A binder for the thylakoid-associated single-stranded DNA-binding protein slr1034, from Synechococcales, has a mixed surface to satisfy: the backbone of a β-strand, hydrophobic side chains, and charged groups close beside them. Every structure and binding effect described here is computed rather than measured.

Target sequence: MNSFVLMATVIREPELRFTKENQTPVCEFLVEFPGMRDDSPKESLKVVGWGNLANTIKETYHPGDRLIIEGRLGMNMIERQEGFKEKRAELTASRISLVDSGNGINPGELSSPPEPEAVDLSNTDDIPF

Starting binder, a 78-residue minibinder: GERFYIQRFRIRSIRQLRRAIRIGDRYIRKEGIPPDRFALFVYMYDDEGPLSEREFADLVRLLRRVAVRNFFYARLNQ

Co-folded model of the target and the binder:
């Protein structure tokens, strides 16, 4: 099974809802990361959290927050207003951590970036561009 | 003009993940690249599953201290 870790910025307020059958909390929000090609429009991704994580997301994260999100990427069918169905990628989060608050309430400590450790380059292949 | 910079690594262990992040951080700082114009992609194909709690916490701690702001890591099943 594929597992992903993504650093991205929240661009829409998390929305908490409950499933009809079991009243399971589910929280959805949209994150954004830069497009890969220069000044292309930024790319977005729907993130979904379930259960206790859903409640935590709703209480904790807001637009502008930069997060580290671990989860599994999946495809979901979405019906557009025109009646078309479209597959859209979704990240089902398993763990989330805040890097930077959009309001600066709990800013990260960046005044002294870590010194690089001595690195044995013989153990690493790099893909240069 | 504004360029977008990418580094990609194929790794075999979590230790190499941390090293890839530090290489990207050094690259940004040495070249004076705006962090928003750099993306780091790391892939592992032999993965046994999600990061452990310790591995995830260590990764978060490292990412909070480096200049890398656009980061993607994938563990892909073979």
């Amino acid at each position: 099974m594929n597992s992903f870790v993504l650093m991205a910025t929240v661009i829409r307020e998390p929305e908490l809802r409950f499933t009809k059958e079991n009243q399971t909390p589910v929280c959805e929000f949209l994150v954004e990361f830069p497009g890969m090609r220069d000044d292309s429009p930024k790319e977005s991704l729907k993130v979904v959290g379930w259960g206790n994580l859903a409640n935590t997301i709703k209480e904790t994260y807001h637009p502008g927050d930069r997060l580290i999100i671990e989860g599994r990427l999946g495809m979901n069918m979405i019906e557009r207003q025109e009646g078309f169905k479209e597959k859209r990628a979704e990240l089902t989060a398993s763990r989330i951590s805040l890097v930077d608050s959009g309001n600066g309430i709990n800013p990260g400590e960046l005044s002294s970036p870590p010194e690089p450790e001595a690195v044995d380059l013989s153990n690493t292949d790099d893909i240069p561009f | 003009g504004e360029r977008f910079y990418i580094q990609r690594f194929r790794i075999r262990s979590i230790r190499q993940l941390r090293r890839a992040i530090r290489i990207g951080d050094r690259y940004i700082r040495k070249e004076g690249i705006p962090p928003d114009r750099f993306a780091l992609f790391v892939y592992m194909y032999d993965d046994e599953g999600p990061l452990s709690e310790r591995e995830f916490a260590d990764l978060v701690r490292l990412l909070r201290r480096v200049a890398v702001r656009n980061f993607f890591y994938a563990r892909l099943n073979q």

The binder's third strand pairs with target S3, V5 and M7, while its second helix lies across target I68, R95 and S97. Each candidate makes substitutions in the reference, the best binder so far.

## Candidate 1

Problem: With R75V in the third strand, would the binder lose grip on the target?

Solution: No, its predicted grip tightens. Valine keeps arginine's backbone hydrogen bonding with target S3 and adds packing against it. Its β-branched shape suits strands, which may help. As the binder resettles, its F4 backbone bonds to target D38 and its F72 reaches target F33 and M36, although L59, L76 and N77 lose contacts. R75V enters the reference.

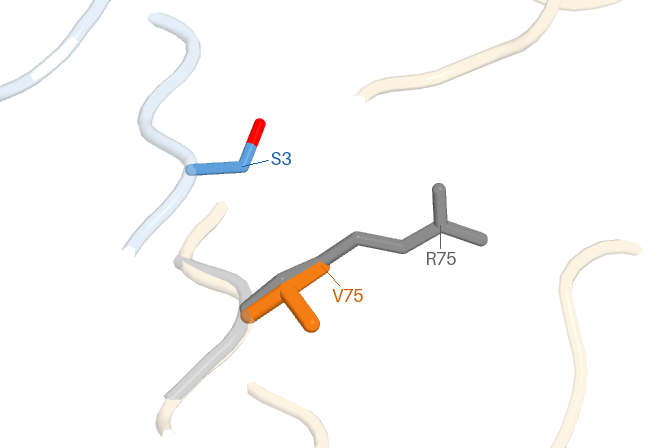
R75V beside target S3, with the old side chain gray, the new one orange and target residues blue. The close-ups each come from a single predicted structure, whose polar contacts are dashed; the text goes by what most predictions agree on, which may be fewer bonds.

## Candidate 2

Problem: Is binding impaired by F56L, D58E and V75Y together?

Solution: Yes, predicted binding is severely impaired. In the second helix, F56 covers target I68, E70 and R95, whereas leucine reaches only R95. Tyrosine 75 keeps the strand pairing but loses packing on target S3, and position 58 has no lasting contact either way. Binder S52 and R64 also lose hydrogen bonds. The reference stands.

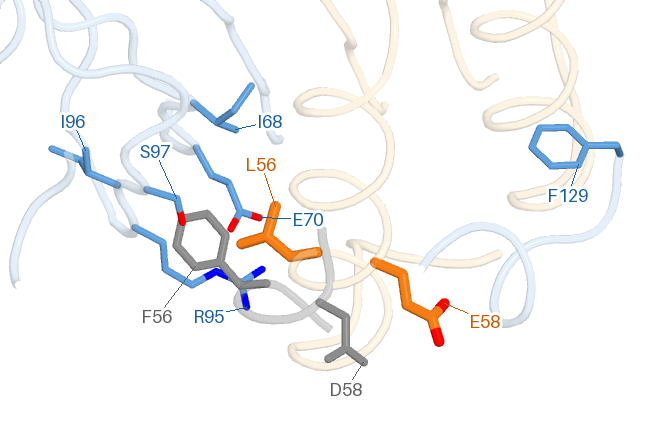
F56L and D58E, with target I68, E70, R95 and S97.

## Candidate 3

Problem: True or false: D58E alone strengthens binding.

Solution: False; predicted binding is essentially unchanged. Neither acid holds onto the target, and the substitution is not kept. Candidate 2's loss therefore probably comes from F56L, V75Y or both.

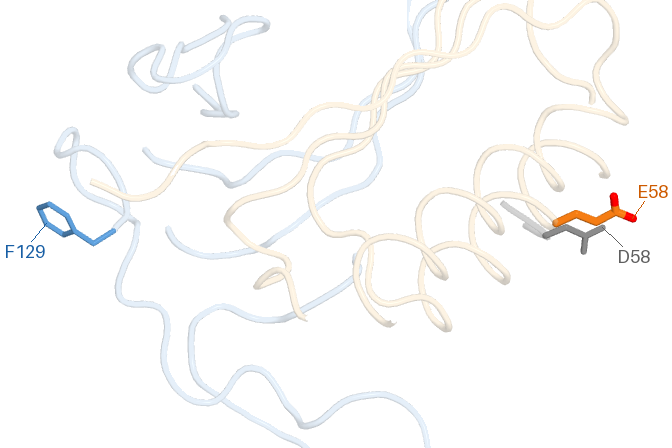
D58E, with target F129.

## Candidate 4

Problem: Can L76E, late in the third strand, be regarded as beneficial?

Solution: No, it is predicted to be inconsequential. Neither leucine nor glutamate makes a persistent contact here, which may explain why the charge is tolerated. The reference keeps leucine.

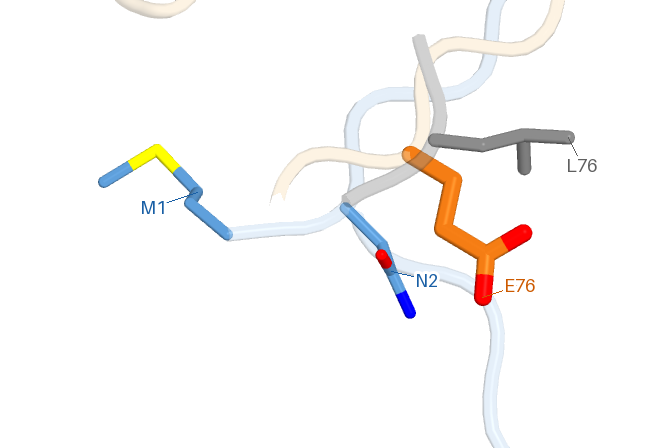
L76E, with target M1 and N2.

## Candidate 5

Problem: Would V60I, in the second helix, loosen the binder's grip?

Solution: Yes, its modelled grip loosens. Both residues pack against target I68 and S97, so the contacts do not explain the loss. Perhaps the extra carbon crowds a space that valine already fills. Valine stays.

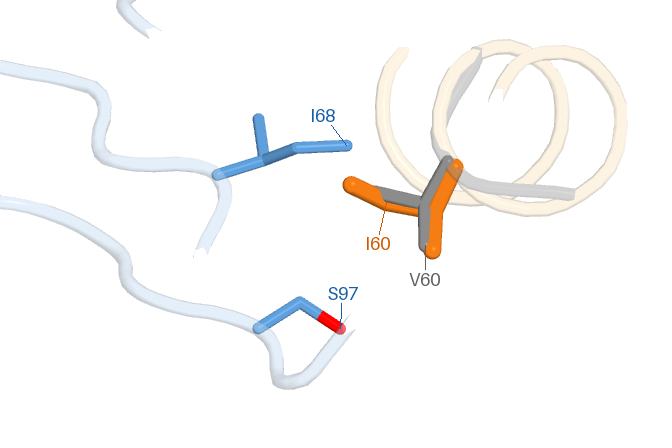
V60I against target I68 and S97.

## Candidate 6

Problem: Is binding impaired by R69Q, in the loop before the third strand?

Solution: No, predicted binding is preserved. Binder R69 lies against target R66 despite their shared positive charge. Glutamine keeps the packing and removes the like charge without evident gain, suggesting that the repulsion costs little. The reference is unchanged.

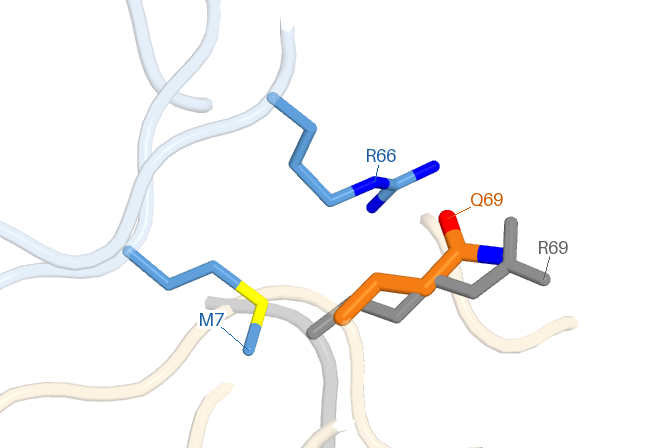
R69Q, with target M7 and R66.

## Candidate 7

Problem: True or false: F56R strengthens binding.

Solution: False; computed binding gets much weaker. Arginine forms a salt bridge with target E70, but gives up the ring's packing on target I68 and E70 and brings positive charge near target R95. The backbones of binder L51 and S52 let go of R95, though binder E53 gains a salt bridge to it. The ion pairs apparently cannot replace a broad nonpolar face. F56 stays.

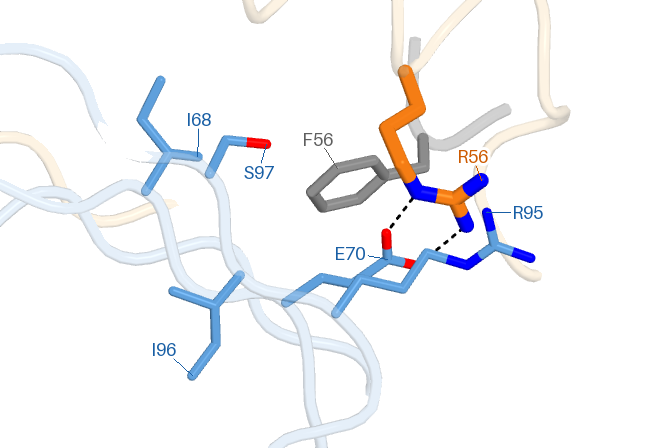
F56R among target I68, E70 and R95.

## Candidate 8

Problem: Can R69D be regarded as beneficial for engaging the target?

Solution: No, it is predicted to be strongly detrimental. Aspartate makes a salt bridge with target R66 but loses the packing that arginine and glutamine both provide. Lying along R66 may thus matter more than complementing its charge. R69 is retained.

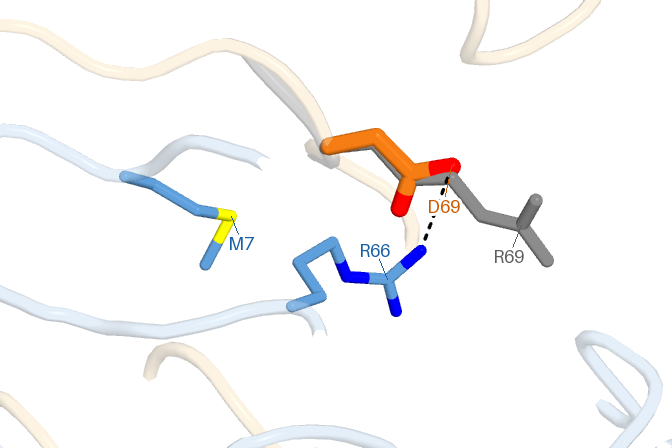
R69D, with target M7 and R66.

## Candidate 9

Problem: Would a binder carrying V75R, L76F and N77S lose grip?

Solution: Yes, its predicted grip weakens. Arginine still pairs with and touches target S3, phenylalanine meets target N2, and serine replaces packing on target M1 with a hydrogen bond to its backbone. However, the contacts from binder F4 to target D38 and binder F72 to target M36, both gained with R75V, disappear. That points toward the reversion without isolating it. None is kept.

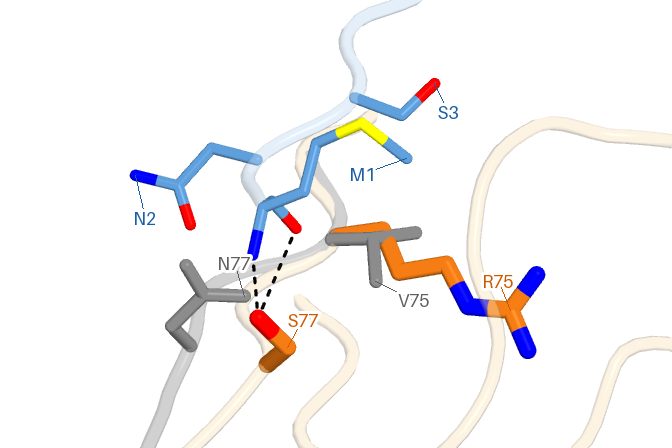
V75R and N77S, with target M1, N2 and S3.

## Candidate 10

Problem: Is binding impaired by R26Q, F71N and N77A?

Solution: Yes, predicted binding is badly impaired, and the binder cannot be placed reliably. In the reference, F71 packs on target V5 and pairs with the backbone of target M7, N77 touches target M1, and R26 in the first helix has no regular partner. Losing the hydrophobic strand residue F71 is a plausible but unproven cause. The reference stands.

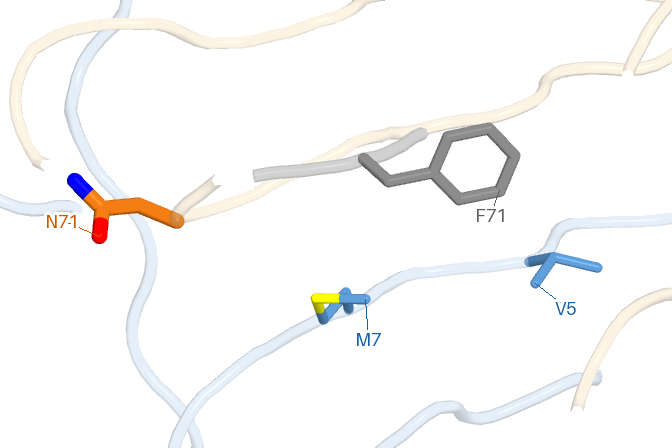
F71N laid onto the earlier pose, with target V5 and M7.

## Candidate 11

Problem: True or false: L63Y, in the second helix, strengthens binding.

Solution: False; modelled binding becomes far weaker. Tyrosine touches target M7 and I68 as leucine does, but binder R64 loses its hydrogen bond to target S97, while binder F56 picks up target I96. The larger ring may push the helix out of place. Leucine stays.

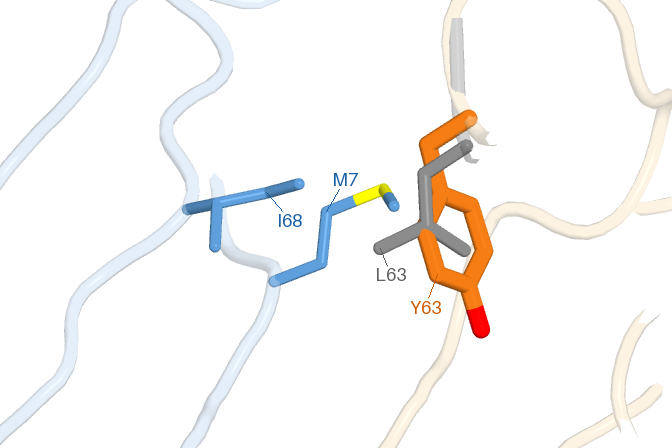
L63Y against target M7 and I68.

## Candidate 12

Problem: Can F4Y, Y73L and A74F together be regarded as beneficial?

Solution: Yes, they are predicted to be beneficial. In the third strand, phenylalanine 74 extends alanine's contact with target F4 to target M1, and leucine 73 preserves the pairing and packing with target V5. Tyrosine 4, in a loop, keeps target P34 but loses M36 and D38. Binder P50 now meets target S3, and binder E53 forms a salt bridge with target R95. Greater hydrophobic coverage at 74 may help, but no substitution can be credited alone. All three enter the reference.

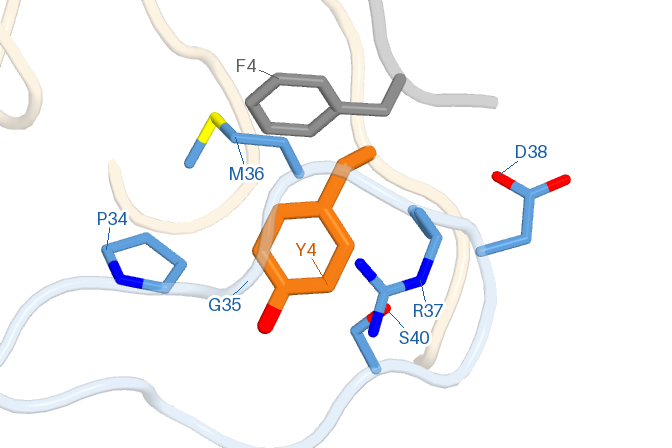
F4Y beside the target loop containing P34, M36 and D38.

## Candidate 13

Problem: With R10N, E31N and L76F, would the binder lose grip?

Solution: No, its expected grip stays about the same. Positions 10 and 31, in the first strand and first helix, have no sustained contacts before or after. L76, which now rests on target M1, becomes a phenylalanine that only grazes target N2. None is adopted.

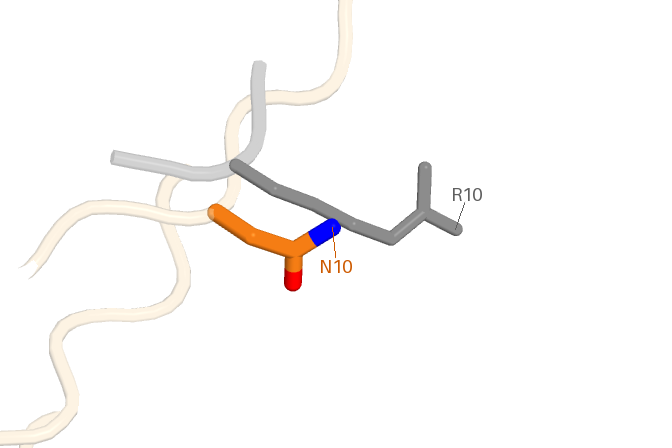
R10N, with no target residue close enough to draw.

## Candidate 14

Problem: Is binding impaired by N77S, in the binder's tail?

Solution: No, computed binding is preserved. Asparagine's hydrogen bond to target N2 gives way to faint contact with target M1 and N2, so this peripheral bond seems dispensable. The reference keeps N77.

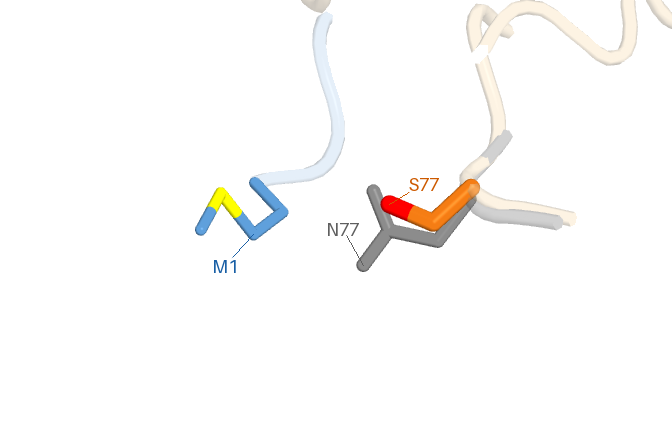
N77S beside target M1.

## Candidate 15

Problem: True or false: F9K, L76Y and N77S strengthen binding.

Solution: False; predicted binding hardly changes. Position 9, in the first strand, remains out of steady contact. Tyrosine takes over the packing on target M1, and serine maintains a hydrogen bond to target N2. Binder R64 loses its bond to target S97, so that loss alone probably cannot explain candidate 11. The reference stands.

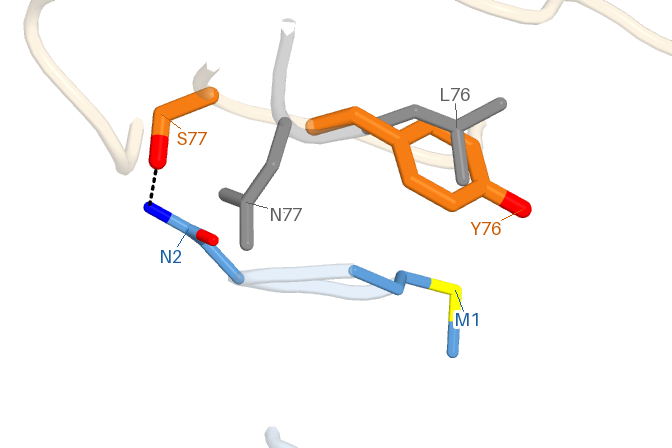
N77S and L76Y, with target M1 and N2.

## Candidate 16

Problem: Can R10N alone be regarded as beneficial?

Solution: No, it is inconsequential in the prediction. Arginine has no stable partner, and asparagine merely brushes target S122 and I127, away from the main site. It is not kept.

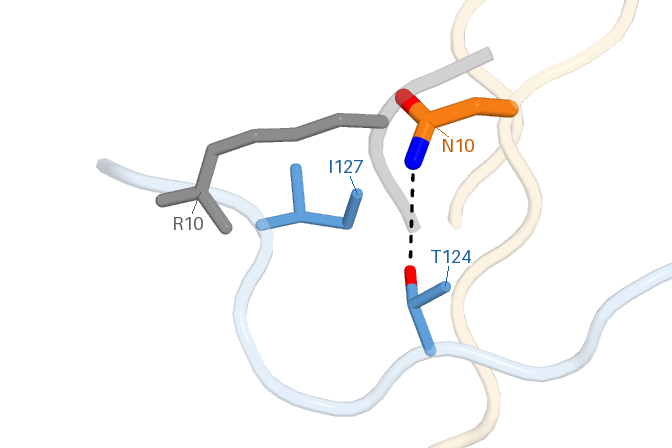
R10N, with target T124 and I127.

## Candidate 17

Problem: Would R8D, F56V and R69W together loosen the binder's grip?

Solution: Yes, its predicted grip loosens greatly. Valine 56 only skims target R95 and S97, abandoning I68 and E70, while binder S52, V60 and R64 lose contacts nearby. Tryptophan 69 still lies against target R66, and position 8 in the first strand remains without a steady contact. Removing F56 is the likeliest cause, given candidate 7, though it is not isolated here. None is kept.

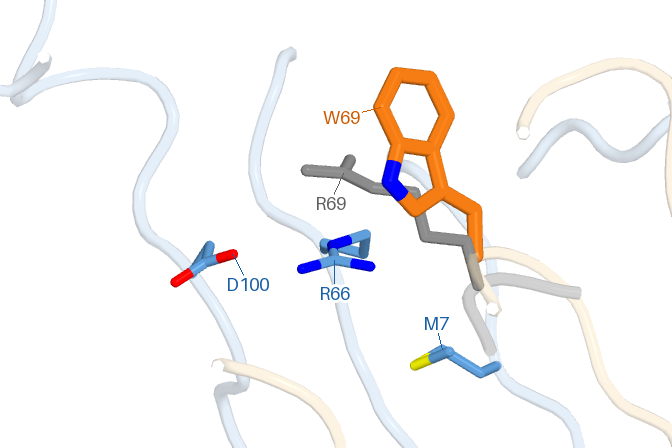
R69W, with target M7, R66 and D100.

## What the target asks of a binder

The best design is candidate 12, which carries F4Y, Y73L, A74F and R75V and is predicted to bind better than the start, with a confidently modelled interface.

Final sequence: GERYYIQRFRIRSIRQLRRAIRIGDRYIRKEGIPPDRFALFVYMYDDEGPLSEREFADLVRLLRRVAVRNFFLFVLNQ

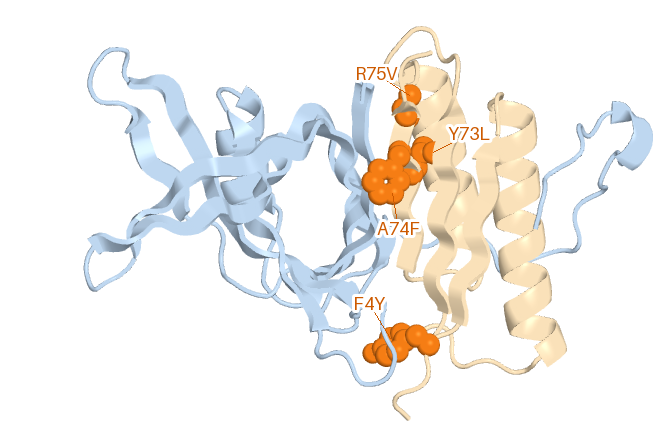
The final complex, with the target pale blue, the binder pale orange and the substituted side chains as orange spheres.

The predictions favor a hydrophobic strand at binder positions 71 to 75, paired with the target backbone from N2 to M7. Valine is preferred to arginine at 75. F71 and L73 rest on target V5, and F72 and F74 cover target F4, though their individual contributions are untested.

On the helix, they favor aromatic F56 across target I68, E70 and R95, with modestly sized V60 and L63 against target I68. Position 69 accepts arginine or glutamine, both of which lie along target R66. Positions 10, 58, 76 and 77 tolerate the substitutions tried there singly or in neutral combinations.

The predictions argue against enlarging the side chains at 60 or 63, and against trading packing for a salt bridge at 56 or 69.